Designing a minibinder against a Plakobranchidae SCAN box protein

The site on this SCAN box domain-containing protein from Plakobranchidae posed a problem of mixed chemistry. Its helices and loops placed hydrophobic and aromatic side chains among acids and bases, so a binder had to cover nonpolar surface without stranding a charge away from water or a partner. All structures and binding outcomes described here were computed, and none was measured.

Target sequence: MKRYHLTEDGYRRKLRTCKPAEGESPDMFIVRIVTFLDRWIELSKTDKSYEKLKDLIVREQFMDACPEDLATSLREKDLPTLERVAKEADFFLKARNRKLCDQLRKVFQGNAQRRIDCAAA

Starting 90-residue minibinder: NQEEDNRELAGYLKILERLMKEAAKVIKALRKAPKDQRLRKRAVDLLAAIQKVMVIISEYPSMPKDLMEENDEREMALLDEAVAAGGAKN

Predicted complex (target, then binder):
Amino acid sequence: MKRYHLTEDGYRRKLRTCKPAEGESPDMFIVRIVTFLDRWIELSKTDKSYEKLKDLIVREQFMDACPEDLATSLREKDLPTLERVAKEADFFLKARNRKLCDQLRKVFQGNAQRRIDCAAA
Amino acid sequence: NQEEDNRELAGYLKILERLMKEAAKVIKALRKAPKDQRLRKRAVDLLAAIQKVMVIISEYPSMPKDLMEENDEREMALLDEAVAAGGAKN
Repeated sequence: MKRYHLTEDGYRRKLRTCKPAEGESPDMFIVRIVTFLDRWIELSKTDKSYEKLKDLIVREQFMDACPEDLATSLREKDLPTLERVAKEADFFLKARNRKLCDQLRKVFQGNAQRRIDCAAA
Repeated sequence: NQEEDNRELAGYLKILERLMKEAAKVIKALRKAPKDQRLRKRAVDLLAAIQKVMVIISEYPSMPKDLMEENDEREMALLDEAVAAGGAKN
């Protein structure tokens, strides 16, 4: 049996990092991308509404940009909204006299410029 | 209703089994003839159909989780084999 990372995080990472294999046709590569996406979404147990999928995608993009200790703390809290995620991240950083961008490249500069509090709407 | 959903799911599972068996045969043939574009296109079409059926069955609440995991493993193996077969050297 071939070993596969058949977990939610495994499929998300496959989706984010896959590249065409040598000799792979465009149509085959697209099938792989769609498959990784669909398996990630199914394993996440995310409702397939636009708003819930958007929340999942933004949340994971944010977590990927966070320092590991911040990301671990946020995942442990299992916060219900992006507004709460932003508030907890801010509290975490302030308690440690840190800033999100001081120790990380500005991976979320486009996303960080989106209003985090807009998720409360 | 639940009874109609269960009947529909059973039908899709039969379709999935036929698609996976056919894909396995086509991929095996492709490994022996890696430059055959008809076989390559056939494999891609079958895998695309499998992906769509996998999405459909995943949406039925009565779909058993262990069977879904088994189907997921089979699908991933077929994808890996198809990619390897299409890139095989002479």

The starting design, which could not be placed on the target with confidence, served as the first running best. Every replacement was made in the binder.

The first candidate, with Ala77→Glu and Asp80→Glu, was predicted to be a weaker hit than the running best. The replacements added an acid to binder helix 3 and lengthened another. Neither design had a reliable binding geometry, so contacts could not explain the decline.

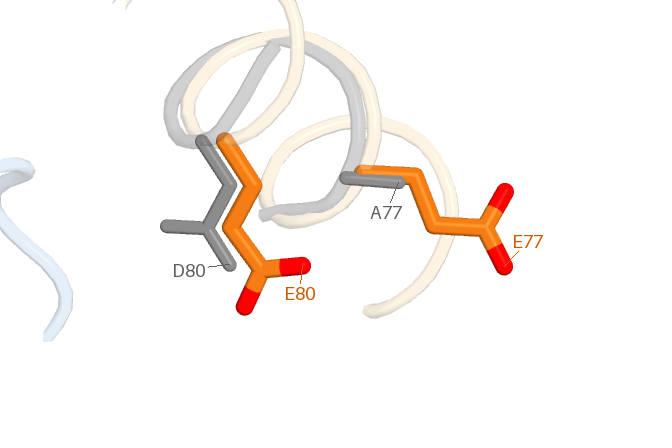
Ala77→Glu and Asp80→Glu, with the old binder laid onto the new pose, old side chains gray and new ones orange; target residues, blue in close-ups, are too distant to appear here. Throughout, dashed lines are the polar contacts of just the one model drawn; a bond that most other predictions lack is treated as absent in the text.

After Val55→Leu and Met76→Glu, the binder showed a computed loss in affinity. A hydrophobic side chain on helix 2 grew, and one on helix 3 became an acid. Losing nonpolar surface may have been costly, but the binder's placement remained too uncertain to tell.

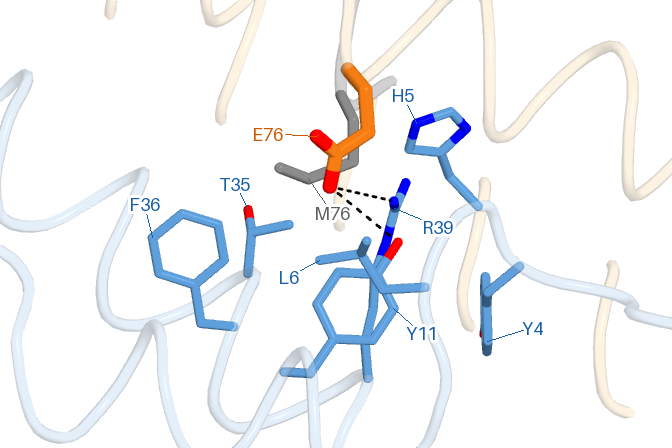
Met76→Glu, with target residues including Tyr4, Leu6, Tyr11 and Phe36.

Together, Ala48→Met and Glu81→Gln were about neutral for predicted binding. A longer hydrophobic side chain on helix 2 and the removal of a charge from helix 3 still left no well-defined complex, and the starting design stayed in place.

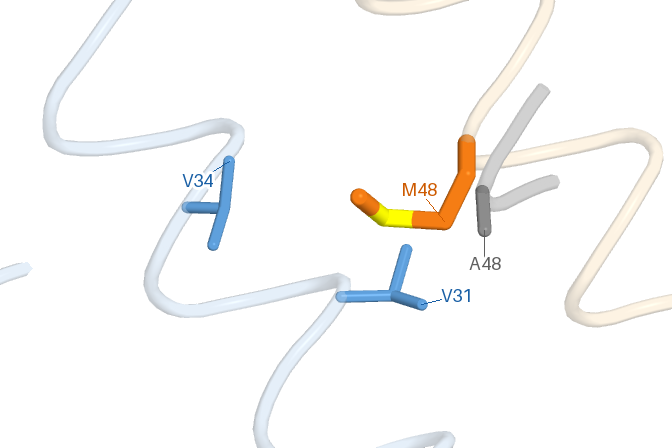
Ala48→Met, with target Val31 and Val34.

Leu47→Thr and Ser58→Asn produced looser modelled binding than the running best. Both lay on helix 2, where the first reduced hydrophobic bulk and the second exchanged a small hydroxyl for a larger amide. There were again no trustworthy contacts to interpret.

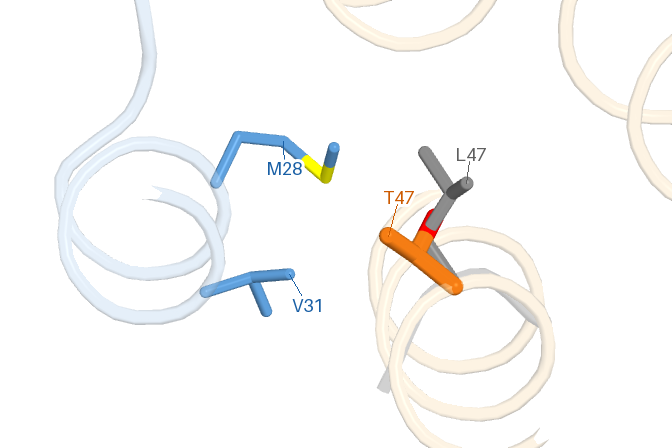
Leu47→Thr, with target Met28 and Val31.

Asp80→Glu and Gly86→Met greatly boosted predicted affinity, and the binder now adopted a well-defined position. On helix 3, Met86 packed against target Glu24 and Met28, while Glu80 only grazed target Met1 and Arg3. Methionine offers nonpolar surface that glycine lacks and also favors a helix, either of which could have helped. Neither replacement was tested alone, however, and both were carried forward in the new running best.

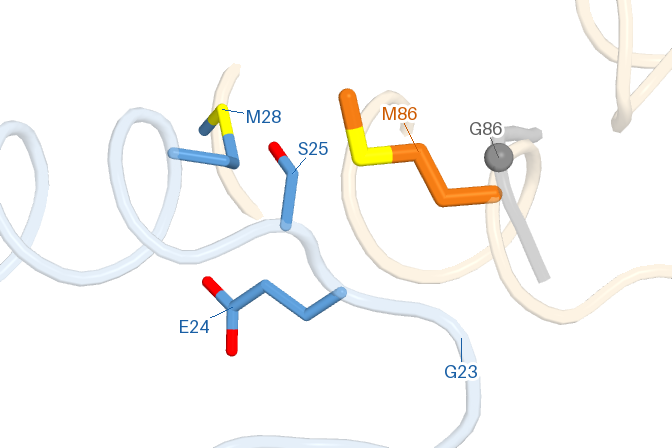
Gly86→Met, with target Gly23, Glu24, Ser25 and Met28.

The candidate with Asp72→Glu and Met76→Ala was predicted to be a far weaker hit. In the running best, Asp72 on helix 3 had packed against and hydrogen-bonded to target Tyr11 and formed a salt bridge with target Arg39. Binder Met76 had rested against target Leu6, Tyr11 and Phe36. The candidate had no dependable placement. Alanine was probably too short to cover that hydrophobic cluster, though the longer acid at position 72 may also have fitted poorly.

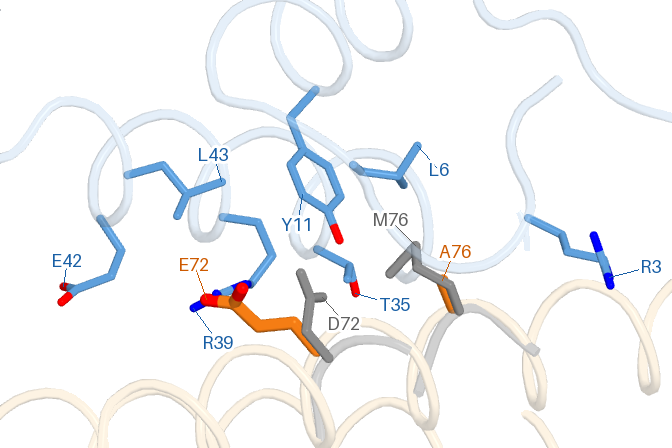
Asp72→Glu and Met76→Ala laid onto the earlier design's pose, with target residues including Leu6, Tyr11 and Arg39.

After Gln51→Asn and Asn71→Leu, the binder showed a gain in computed affinity. On helix 2, Gln51 had packed against target Val34 and Thr35 and hydrogen-bonded to target Asp38. Asn51 gave up Val34, kept the other contacts and added a hydrogen bond to target Arg39, although binder Asp72 lost its salt bridge to that arginine. The shorter amide may have better suited the adjacent acid and base. Position 71 on helix 3 made no lasting target contact in either form, but could have contributed indirectly. Both replacements entered the running best.

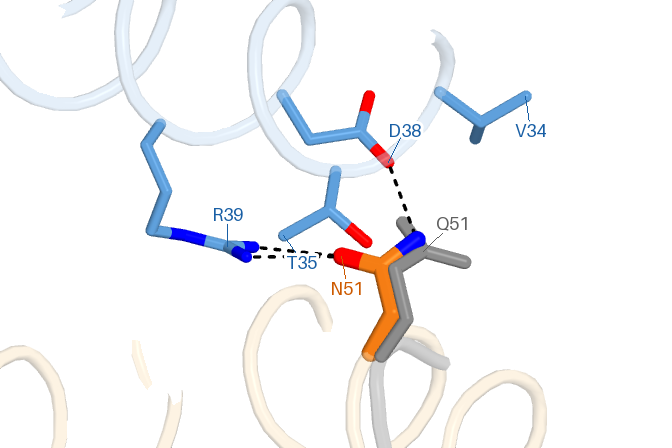
Gln51→Asn, with target Val34, Thr35, Asp38 and Arg39.

Asn51→Trp with Ser58→Arg badly hurt predicted binding. The pair removed the helix 2 side chains that had hydrogen-bonded to target Asp38 and Arg39, from position 51, and to target Glu42, from position 58. No reliable complex remained. Arginine might seem a natural partner for Glu42, but one or both new side chains were plausibly too bulky for this stretch.

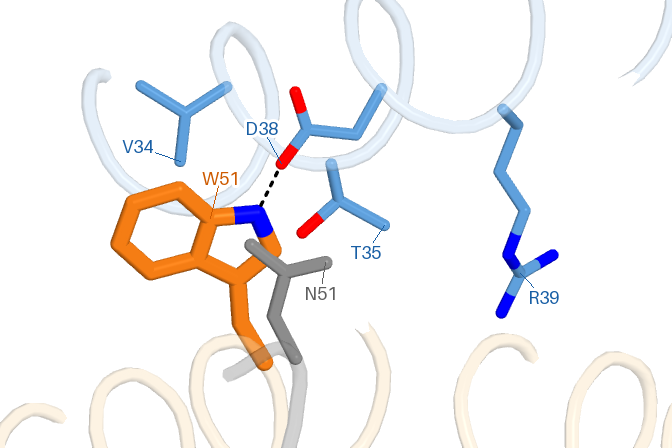
Asn51→Trp, with target Val34, Thr35, Asp38 and Arg39.

Compared with the running best, Arg40→Phe and Lys89→Leu produced much looser modelled binding. Arg40 on helix 2 had hydrogen-bonded to the backbone of target Gly23, which phenylalanine, lacking a side-chain donor, merely brushed. In a binder loop, Lys89 had lightly touched target Glu22, whereas leucine found no consistent partner. Binder Glu59 also came close to the like-charged target Glu42. That repulsion and the removal of positive charges beside an acidic target loop may both have mattered.

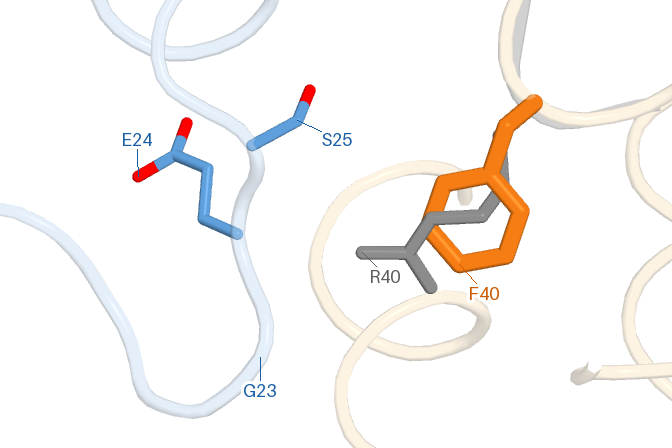
Arg40→Phe, with target Gly23, Glu24 and Ser25.

Asn51→Gln and Glu80→Lys severely compromised predicted affinity, leaving the binder's placement uncertain. Asn51 had engaged target Thr35, Asp38 and Arg39, while Glu80 had only skimmed target Tyr4. Because an earlier design had docked convincingly with Gln51, suspicion fell partly on the charge reversal, which might have been unwelcome near target Lys2 and Arg3. The two effects were not separated.

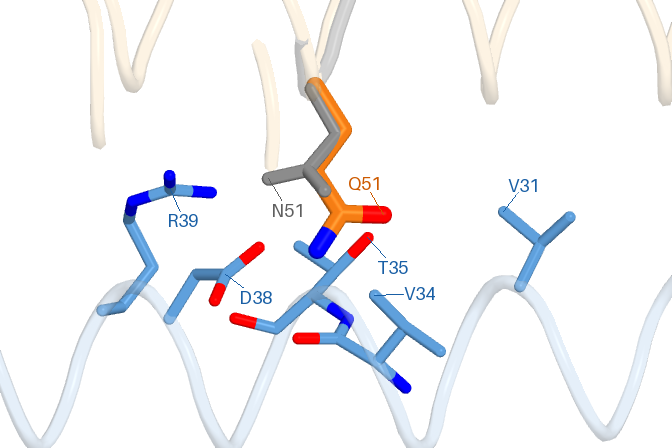
Asn51→Gln laid onto the earlier design's pose, with target residues including Thr35, Asp38 and Arg39.

The candidate with Glu69→Asp and Glu73→Gln was computed to be a comparable hit to the running best. On helix 3, neither acid at position 69 held a steady contact. Glu73 had packed against target Leu6, whereas Gln73 hydrogen-bonded to the backbone of target Tyr4 and both packed against and hydrogen-bonded to target His5. The new bonds may only have repaid the cost of displacing water, and neither replacement was kept.

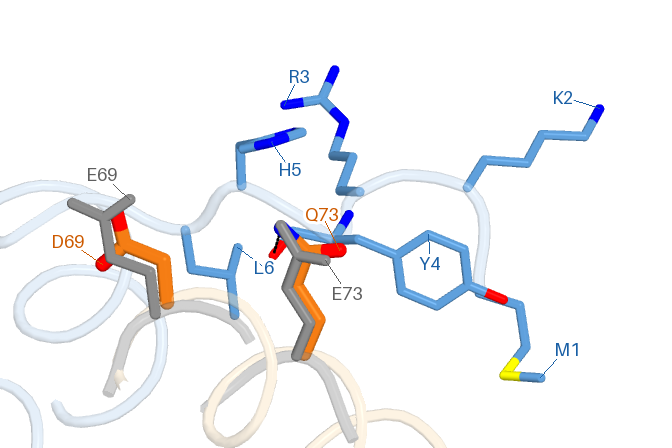
Glu73→Gln and Glu69→Asp, with target residues Met1 through Leu6.

After Glu59→Ser and Gly87→Leu, the binder showed a loss in predicted affinity. Serine on helix 2 gave up the salt bridge between Glu59 and target Lys48. On helix 3, Leu87 packed against target Ala21, Glu22 and Gly23, a loop that glycine had hardly reached. Added packing on this largely polar loop apparently did not make up for the missing charge pair.

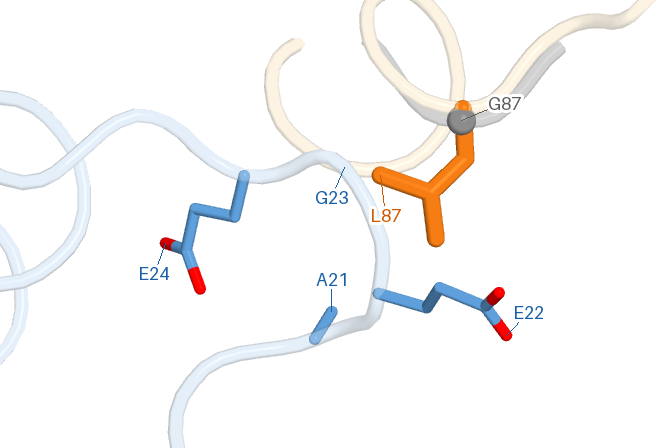
Gly87→Leu, with target Ala21, Glu22, Gly23 and Glu24.

Lys65→Glu with Asp72→Ser helped modelled binding. On helix 3, Lys65 had lacked a stable partner, whereas Glu65 formed a salt bridge with target Lys45. Ser72 surrendered the aspartate's hydrogen bond and packing with target Tyr11, retaining only glancing contact with it and target Arg39. Elsewhere, binder Met54 settled against Arg39, and binder Asn51 stopped packing against target Thr35. The new charge pair was a plausible source of the gain, though serine may have allowed a useful adjustment. Both replacements joined the running best.

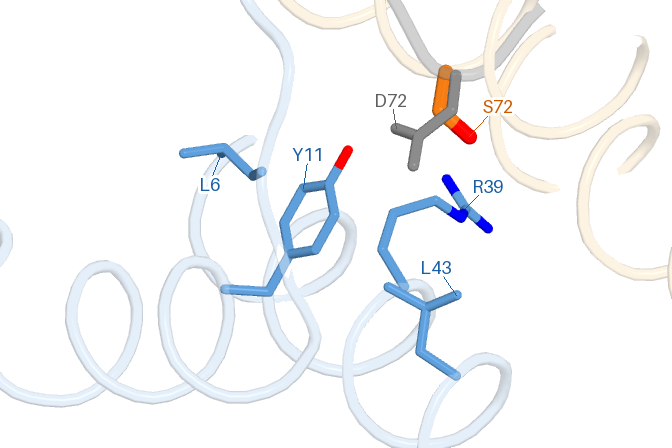
Asp72→Ser, with target Leu6, Tyr11, Arg39 and Leu43.

Glu75→Tyr and Leu79→Lys produced far looser predicted binding, with no convincing docked arrangement. Both original helix 3 residues had leaned on target Thr35, with Glu75 also forming a salt bridge to target Arg39 and Leu79 packing against target Arg32. Tyrosine exchanged the acid for a bulky ring, while lysine would have brought positive charge beside an arginine. Either could have disrupted the interface.

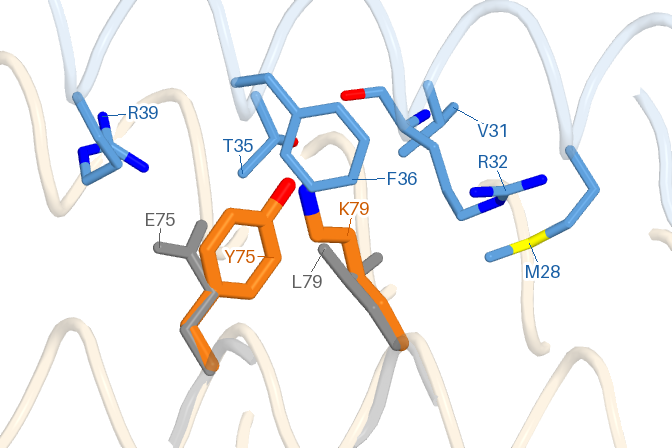
Leu79→Lys and Glu75→Tyr laid onto the earlier design's pose, with target residues including Arg32, Thr35 and Arg39.

Glu59→Gln and Ala82→Arg sharply compromised computed affinity. Neutral Gln59 reduced the salt bridge with target Lys48 to a faint touch. On helix 3, Arg82 still packed against target Met28 as alanine had, but binder Val83 and Met86 both lost their hold on that methionine. The long, charged side chain seemed to displace its hydrophobic neighbors, perhaps compounding the loss at position 59.

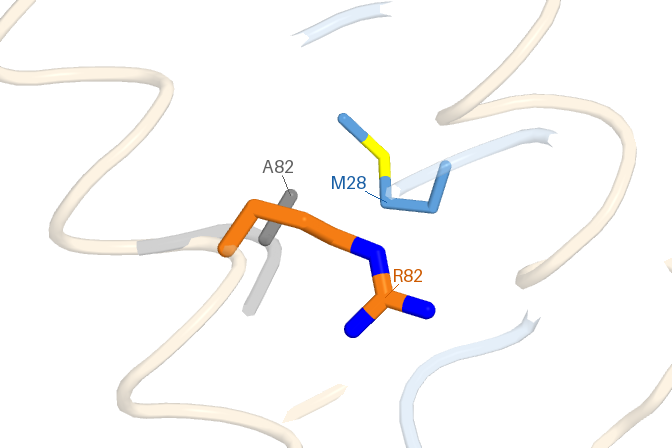
Ala82→Arg, with target Met28.

The candidate with Ser62→Gly and Ala77→Arg was predicted to be a comparable hit and was not adopted. Binder loop position 62 had no persistent target contact before or after. On helix 3, arginine packed against target Tyr4 just as alanine had, suggesting that position 77 had room for a long side chain but little use for it.

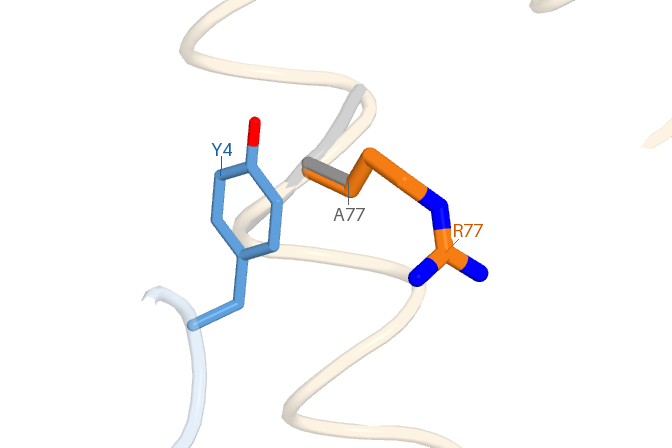
Ala77→Arg, with target Tyr4.

After Ser62→Gly and Glu75→Gln, modelled affinity was roughly at parity with the running best, which was retained. Gly62 again made no lasting contact. Gln75 kept the packing against target Thr35 and met target Arg39 with a hydrogen bond in place of the salt bridge, while binder Asn51 regained its packing against Thr35. An amide of similar shape apparently could stand in for this acid.

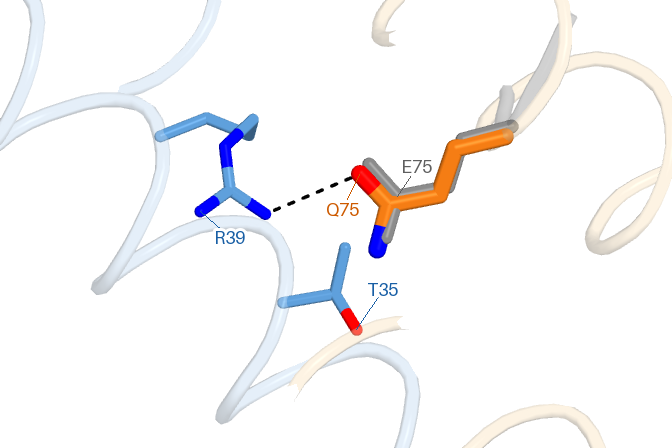
Glu75→Gln, with target Thr35 and Arg39.

Met20→Lys and Glu75→Gln left predicted affinity about the same, and the running best stood. Position 20 on helix 1 had no regular contact with the target as either residue. Gln75 again packed against target Thr35 and hydrogen-bonded to target Arg39, while binder Asn51 and Val83 gained packing against target Thr35 and Glu24, respectively. This supported the inference that shape and hydrogen bonding mattered more than charge at position 75.

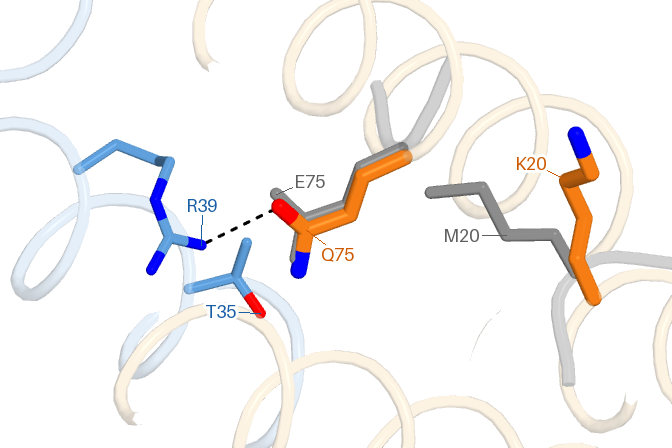
Glu75→Gln and Met20→Lys, with target Thr35 and Arg39.

The best design overall came from the thirteenth candidate and was predicted to bind far better than the start. It carried Gln51→Asn, Lys65→Glu, Asn71→Leu, Asp72→Ser, Asp80→Glu and Gly86→Met, and its interface, formed mainly by helices 2 and 3, was modelled with confidence.

Final sequence: NQEEDNRELAGYLKILERLMKEAAKVIKALRKAPKDQRLRKRAVDLLAAINKVMVIISEYPSMPEDLMEELSEREMALLEEAVAAMGAKN

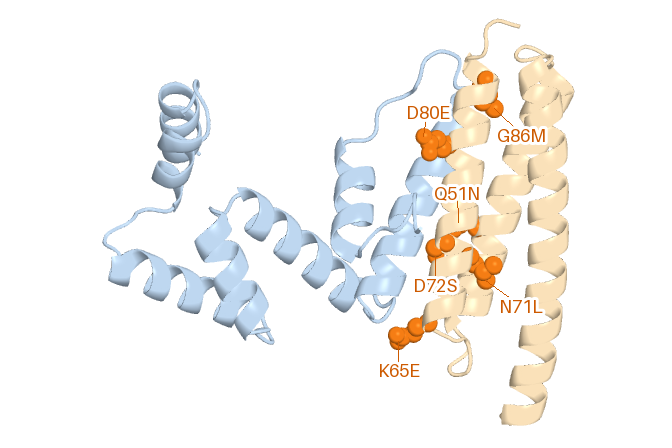
The whole final complex, with the target pale blue, the binder pale orange and side chains that differ from the start as orange spheres.

The predictions favored nonpolar coverage of two target regions. Binder Met76 lay against target Tyr4, Leu6, Tyr11 and Phe36, with binder Glu73, Ala77 and Glu80 also meeting Tyr4. Target Met28 was surrounded by binder Val44, Leu47, Ala82, Val83 and Met86, while binder Leu79 covered target Arg32 and Thr35 nearby. The favored pattern was a sizeable hydrophobic side chain at positions 76, 79 and 86 and a small one at 82, although paired replacements made each individual preference an inference.

Around those regions, the predictions favored well-matched polar groups: compact Asn51 for target Asp38 and Arg39, small Ser58 for target Glu42, a donor such as Arg40 for the backbone of target Gly23, and glutamate or glutamine at position 75 for target Arg39. Binder Glu59, Glu65 and Glu69 paired with target Lys48, Lys45 and Lys2, respectively, and binder Lys89 with target Glu22. The changes to avoid, judging by the pairs that lowered predicted affinity, were bulk at binder positions 51, 58 and 82, lysine at 79 or 80, an aromatic ring at 40 or 75, loss of the acid at 59, and shortening or charging Met76.